Q: The target is a response regulatory domain-containing protein from Sphingobacterium: MKKTIVVCDDDKEILNAFSLVLENHYTIVISVANSLVLTEVLDTMNADILFLDIHMHARNGDMILRDLKSSAKYDKLPVIMMSGHIDGRRISLECGAEGFLAKPFELTDLENYIRRFVYESES

The starting binder is a nanobody: QVQLQESGGGLVQPGGSLRLSCAASGFTFSSSYMYWVRQAPEKGLEWVSTISSDGGNTYYKDSVKGRFTVSRDNAKNTLYLQMNSLKPEDAAQYYCAKVDPIIEGGGVIGPDDDYRGQGTQVTVSS

Predicted structure:
Amino acid sequence: MKKTIVVCDDDKEILNAFSLVLENHYTIVISVANSLVLTEVLDTMNADILFLDIHMHARNGDMILRDLKSSAKYDKLPVIMMSGHIDGRRISLECGAEGFLAKPFELTDLENYIRRFVYESES
Amino acid sequence: QVQLQESGGGLVQPGGSLRLSCAASGFTFSSSYMYWVRQAPEKGLEWVSTISSDGGNTYYKDSVKGRFTVSRDNAKNTLYLQMNSLKPEDAAQYYCAKVDPIIEGGGVIGPDDDYRGQGTQVTVSS
Repeated sequence: MKKTIVVCDDDKEILNAFSLVLENHYTIVISVANSLVLTEVLDTMNADILFLDIHMHARNGDMILRDLKSSAKYDKLPVIMMSGHIDGRRISLECGAEGFLAKPFELTDLENYIRRFVYESES
Repeated sequence: QVQLQESGGGLVQPGGSLRLSCAASGFTFSSSYMYWVRQAPEKGLEWVSTISSDGGNTYYKDSVKGRFTVSRDNAKNTLYLQMNSLKPEDAAQYYCAKVDPIIEGGGVIGPDDDYRGQGTQVTVSS
């Protein structure tokens, strides 16, 4: 069965990069440009990992992550926060994110998170 | 055709309460997530609350948690927002919204895919 990667970022270049790099026979990338609907997307799909931008127009990612971590349904979903802001790493740690991607990010860092949390966590 | 019509806004004192309603038609309301968003003058659109299709899950912006309650009546195709302990910073035009749910298989769920009504004004004056 394909692994499902959800990425939520209002920057289309980020979303395109995720699709270009990660979509393949074994993975599906679900791109969410409107953070308003992210919870609806997660409720209707079995996401294996979420990449979540912090500062977005409709709903900020740090608030979304706090809601997800307080939910029994999503408290084990790996979430990697993304930001180009100097405080992004600190905010990510405070919200309980499993990791952080500073923008601009290296493809190897992205691939390492997927390997670590999607493939190596299967036991 | 999706139609959403908000009502129930008005002028209240700080600490007061209002109950907003949103009448929905043109889609299967009971299968759709519904959203409350607001816009103050010269500010961007701000998310307030989300409710799942059966009403079992609700989500709130931190600044309104404990004061606002979203609910729905699927038999009447109506969405509600009970607003208690209103503050001046809550003053805004309030909209109910529906978004097309999911673009499967690598699709992009874009920022312009939401439907909103005309809005209803909430004014809080001291």

Where is the site?

A: It spans target helices, including the stretch from Thr39 to Met45, a strand around Ser31, and loop residues such as Leu36 and Val37. Numbering runs sequentially along each chain, without an antibody scheme. All structures and outcomes here are computed rather than measured, so real binding may differ.

Q: Calling the best design so far the parent, what's the likely effect of Pro101Leu in CDR3?

A: Likely a loss in binding. Neither the starting nanobody nor this mutant is placed reliably on the target, so contacts cannot explain the difference. The start remains the parent.

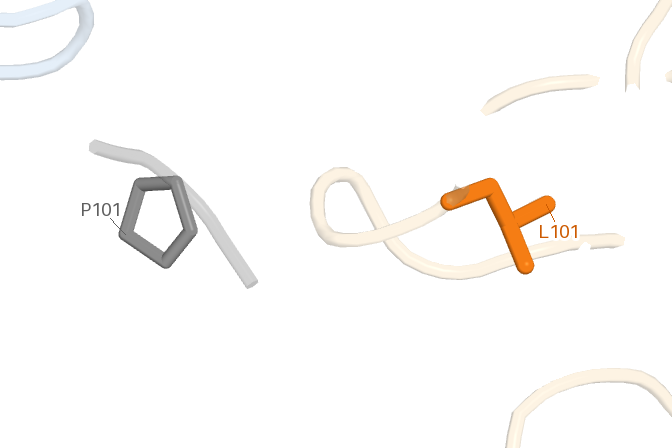
Pro101Leu, with the old binder laid onto the new pose, shows the old side chain in gray and the new in orange, with no target residue (blue in close-ups) near enough to draw. Throughout, dashed lines are the polar contacts of just the one model drawn; only those that persist from model to model count as bonds in the text.

Q: Up, down or flat: how does Ser53Arg in CDR2, with Ile109Leu in CDR3, affect binding?

A: Up, by prediction. A well-defined pose appears, in which Arg53 forms a salt bridge with target Asp43 and a hydrogen bond to target Thr44. Leu109 only grazes target Val37. A long, positive side chain plausibly suits this acidic helix, though either replacement could contribute. Both are carried forward.

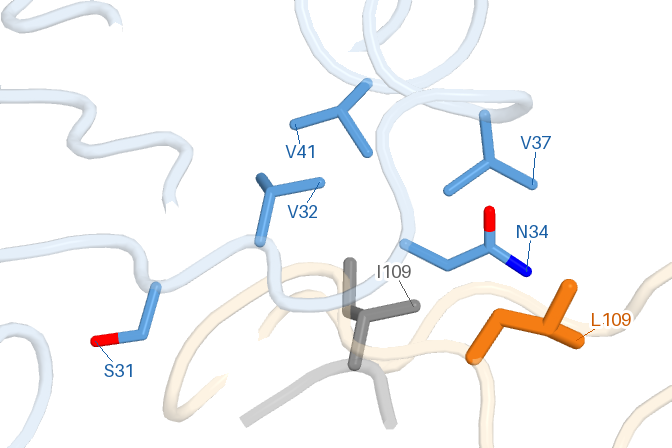
Ile109Leu is shown with target Ser31, Val32, Asn34, Val37 and Val41.

Q: Will Tyr33Thr in CDR1, with Gly107Asn in CDR3, let the binder engage more strongly?

A: No, far less strongly in the model. The parent's Tyr33 lies against target Thr39, Glu40 and Asp43 and hydrogen bonds to that aspartate, while its Gly107 pairs backbones with target Ser31. The mutant has no reliable pose. Threonine may be too short to replace the ring, but the glycine replacement could also matter.

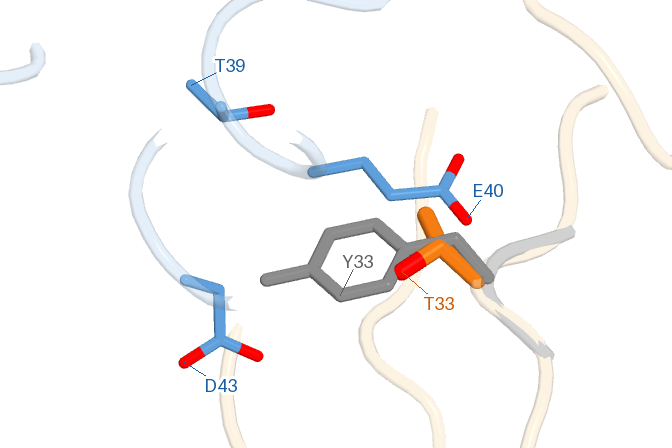
Tyr33Thr is laid onto the parent's pose beside target Thr39, Glu40 and Asp43.

Q: Is a mutant combining Pro101Leu and Asp113Phe in CDR3 a stronger binder than the parent?

A: Yes, it is predicted to be stronger. Where Pro101 meets only target Glu40, Leu101 also reaches Val37 and Val41. Asp113 has no steady partner, whereas Phe113 rests on target Leu36. Elsewhere, binder Asn57 gains a hydrogen bond to target Ser71, and binder Val108 pairs backbones with target Ser31 and touches Val41.

Covering these nonpolar target residues probably helps. Since Pro101Leu alone fares worse in the starting design, any benefit from it seems to depend on the other replacements. This mutant becomes the parent.

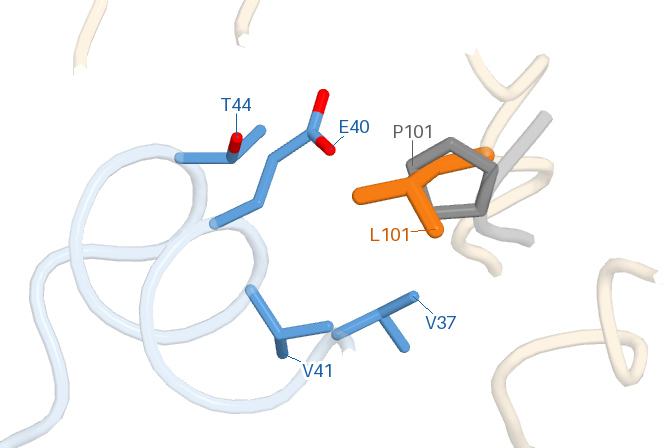
Pro101Leu is shown with target Val37, Glu40, Val41 and Thr44.

Q: What's the likely effect of Tyr33Thr with Gly105Val in CDR3?

A: Likely a large loss in binding. The pose becomes uncertain. Binder Gly105 has no lasting target contact, so suspicion falls again on removing the Tyr33 ring from the target helix, although valine could also restrict the loop's shape.

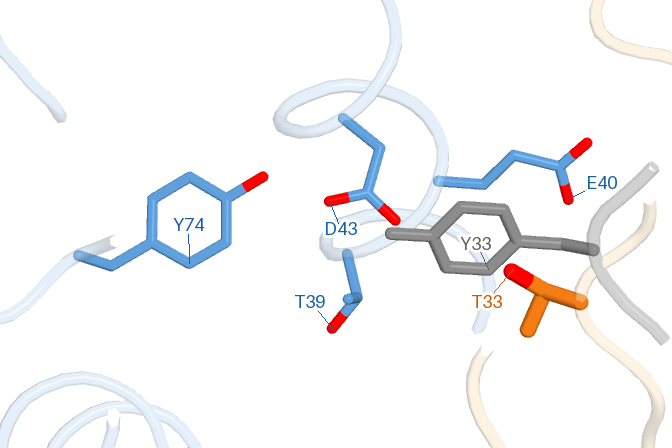
Tyr33Thr is shown with target Thr39, Glu40, Asp43 and Tyr74.

Q: Does Gly107Arg send binding up, send it down or leave it flat?

A: Up, the model predicts. In this parent Gly107 only brushes target Ser31, while Arg107 hydrogen bonds to target Asn16. Binder Pro111 also gains contact with target Asn34. The long, polar side chain appears to reach a partner that glycine cannot, and it joins the parent.

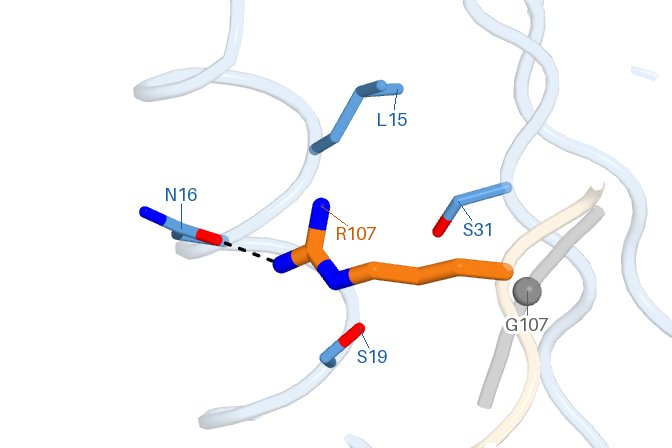
Gly107Arg is shown with target Leu15, Asn16, Ser19 and Ser31.

Q: Will Val108Pro and Gly110Ala in CDR3 give a stronger hold?

A: No, a weaker one is expected. Proline has no backbone NH to donate, which may explain why Val108's hydrogen bond with target Ser31 disappears. Pro108 only skims target Ser31 and Val41, and Ala110 loses glycine's faint touch on target Asn34. Binder Val99 and Leu101 also leave target Val37, and binder Pro111 leaves Asn34, suggesting that the pair disturbs the wider loop.

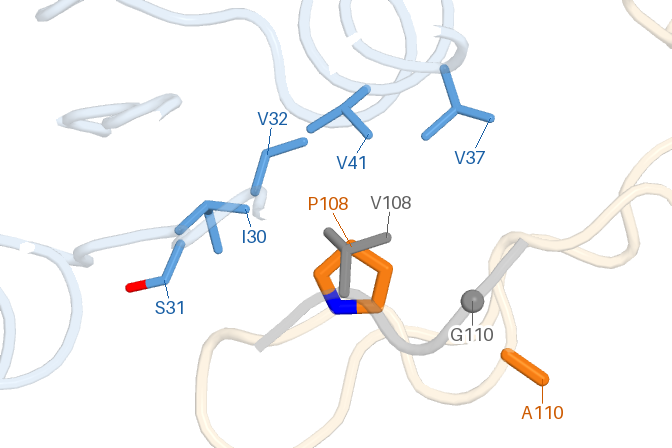
Val108Pro and Gly110Ala are shown with target Ile30, Ser31, Val32, Val37 and Val41.

Q: Is the mutant with Tyr33Phe and Arg53Lys stronger than the parent?

A: No, it is predicted to be about equivalent. Phe33 keeps the ring contacts with target Thr39, Glu40 and Asp43, and Lys53 keeps the salt bridge. The hydrogen bonds to target Asp43 and Thr44 go, so ring and charge seem to matter more than those bonds. The parent keeps Tyr33 and Arg53.

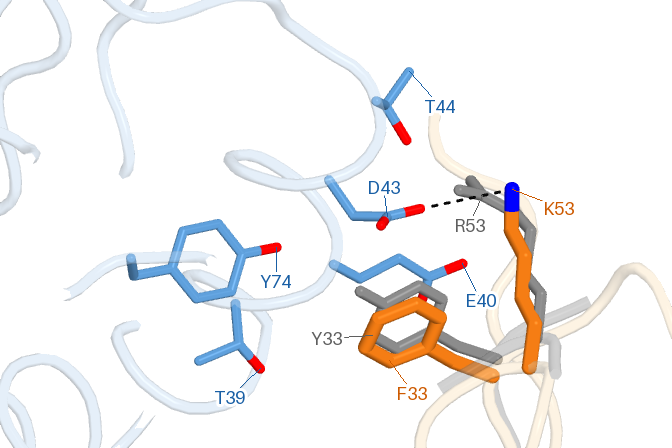
Tyr33Phe and Arg53Lys are shown with target Thr39, Glu40, Asp43 and Thr44.

Q: What's the likely effect of Tyr35Lys in CDR1 with Tyr59Asn in CDR2?

A: Likely a steep loss in binding. In the parent, Tyr35 hydrogen bonds to target Glu40, and Tyr59 sits against target Thr39 and Asp67. The mutant cannot be placed with confidence. Lysine could in principle pair with glutamate, but the shape of one or both tyrosines may count for more.

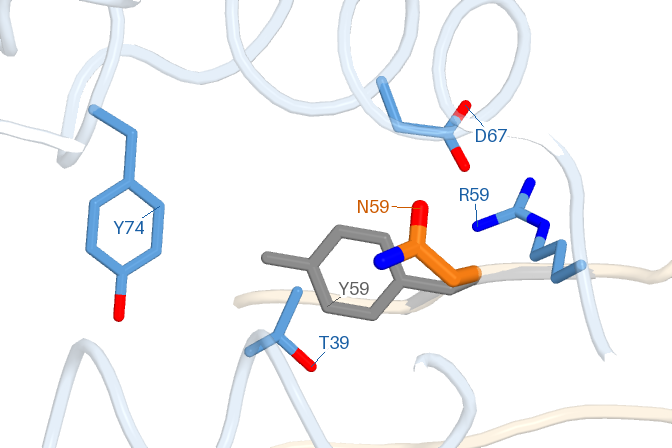
Tyr59Asn is laid onto the parent's pose beside target Thr39, Arg59, Asp67 and Tyr74.

Q: Up, down or flat for Tyr59Lys with Arg107Tyr?

A: Far down, by prediction. Binder Lys59 still touches target Asp67 but gives up Thr39, and binder Asn57 loses its bond to target Ser71. Tyr107 keeps a hydrogen bond to target Asn16 and adds contact with Leu15 and Ser31. The lost contacts point toward CDR2, though neither replacement is isolated.

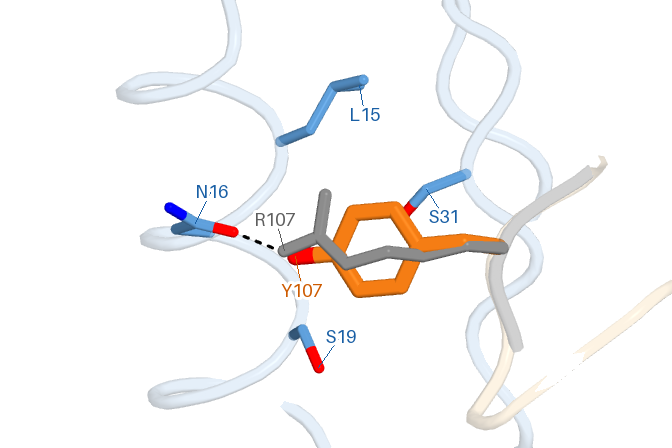
Arg107Tyr is shown with target Leu15, Asn16, Ser19 and Ser31.

Q: Will Val99Leu and Leu101Tyr in CDR3 let the binder engage more strongly?

A: No, much less strongly in the model. Leu99 touches target Val37 as valine does, but Tyr101 loses that residue while keeping target Glu40 and Val41. Binder Val108 gains target Val32, and binder Ile103 loses target Met45. The added bulk may shift the loop across this nonpolar patch.

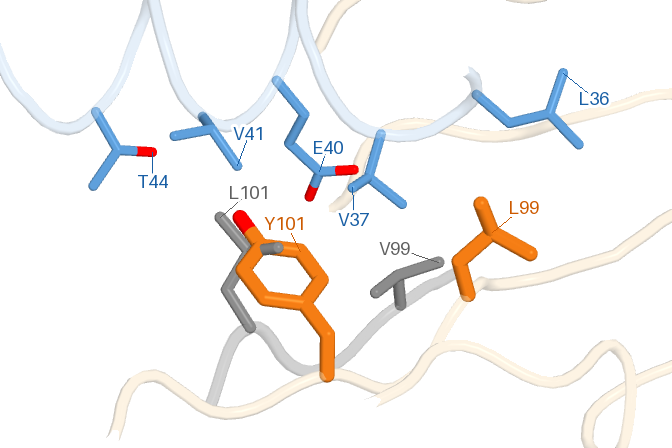
Val99Leu and Leu101Tyr are shown with target Leu36, Val37, Glu40 and Val41.

Q: Is the Phe113Ser mutant stronger than the parent?

A: No, it is predicted to be far weaker. Small, polar serine replaces the ring that covers target Leu36, and no dependable pose remains. This single replacement shows that the parent relies on Phe113, probably for hydrophobic packing, although an earlier parent holds a pose with Asp113.

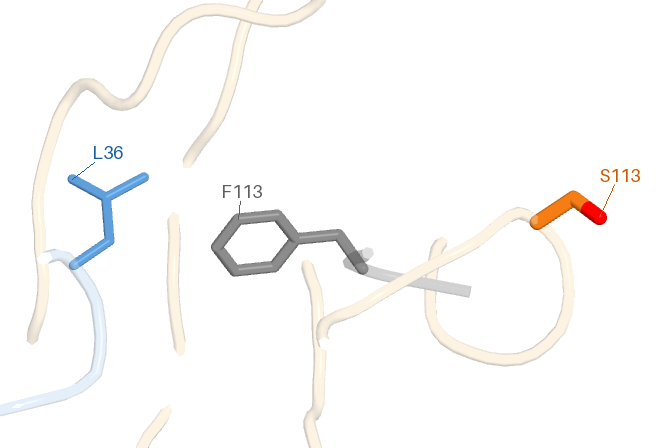
Phe113Ser is laid onto the parent's pose beside target Leu36.

Q: What's the likely effect of Arg53Ile with Leu101Trp?

A: Likely a large loss in binding. Ile53 loses arginine's links to target Asp43 and Thr44. Trp101 meets target Glu40, Val41 and Thr44 and hydrogen bonds to Glu40, but misses Val37. Binder Tyr33 gains a bond to the backbone of target Thr39, and binder Ile103 reaches target Ile30. These additions apparently cannot offset the missing charge, the larger ring or both.

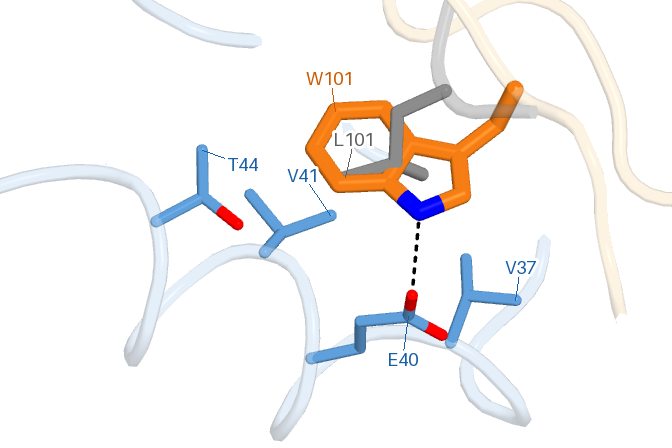
Leu101Trp is shown with target Val37, Glu40, Val41 and Thr44.

Q: Up, down or flat: how does Tyr35Val affect binding?

A: Sharply down, the model predicts. The parent's Tyr35 hydrogen bonds to target Glu40, and with valine there is no settled pose. Valine lacks both the reach and the hydroxyl, so the cause could be the lost bond or the lost ring.

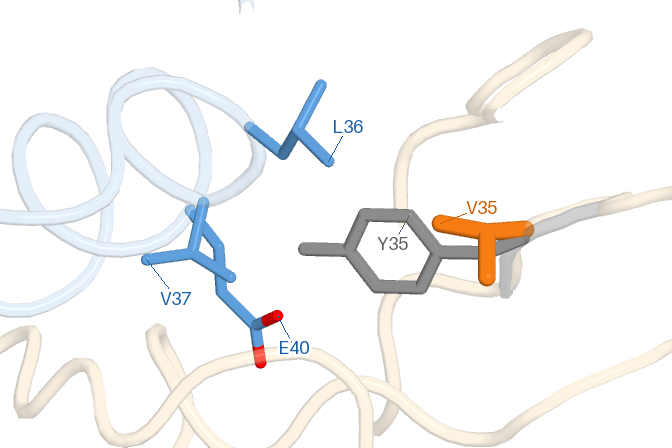
Tyr35Val is laid onto the parent's pose beside target Leu36, Val37 and Glu40.

Q: Will Tyr33Ser, with Gly106Ser in CDR3, strengthen binding?

A: No, binding is expected to be much weaker. The parent's Tyr33 covers the target helix and its Gly106 pairs backbones with target Ser31, while the mutant's placement is uncertain. This fits a need for a ring at binder position 33, though every mutant lacking that ring also replaces a CDR3 glycine.

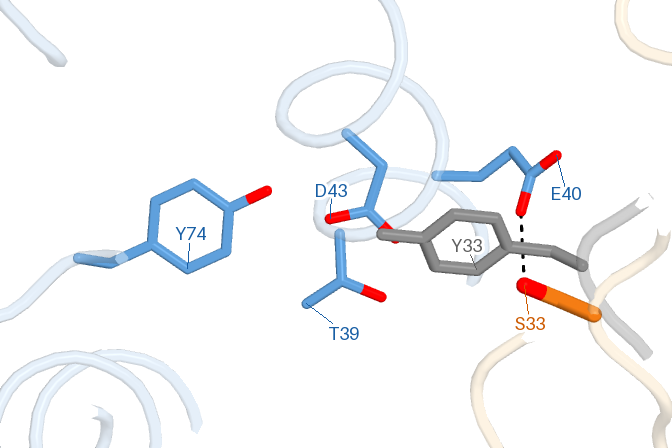
Tyr33Ser is shown with target Thr39, Glu40, Asp43 and Tyr74.

Q: Which design comes out best overall?

A: The one carrying Ser53Arg, Pro101Leu, Gly107Arg, Ile109Leu and Asp113Phe. It has a confidently modelled interface and is predicted to bind far better than the start: QVQLQESGGGLVQPGGSLRLSCAASGFTFSSSYMYWVRQAPEKGLEWVSTISRDGGNTYYKDSVKGRFTVSRDNAKNTLYLQMNSLKPEDAAQYYCAKVDLIIEGGRVLGPDFDYRGQGTQVTVSS

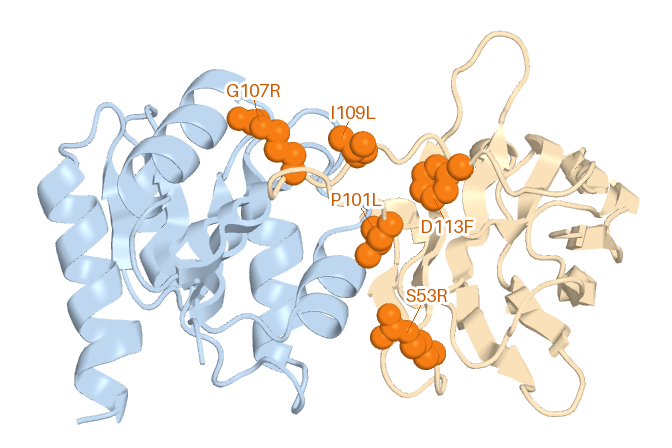
The final complex shows the target in pale blue and the binder in pale orange, with side chains that differ from the start as orange spheres.

Q: What does this target want from a binder?

A: Along the target's acidic helix, the predictions favor an aromatic ring at binder position 33, tyrosine at 35 facing Glu40, and a positive residue at 53 facing Asp43. Over target Leu36, Val37 and Val41, they favor nonpolar side chains that fit: Val99, Leu101, Val108 and Phe113. They also favor Arg107 reaching target Asn16, Tyr59 against target Thr39 and Asp67, and backbone at binder positions 106 and 108 free to pair with target Ser31.

They argue most directly against small side chains in place of binder Tyr35 or Phe113. Less certainly, because the replacements come in pairs, they discourage removing the binder's rings at 33 and 59, losing the charge at 53, putting a large aromatic at 101, or placing proline at 108.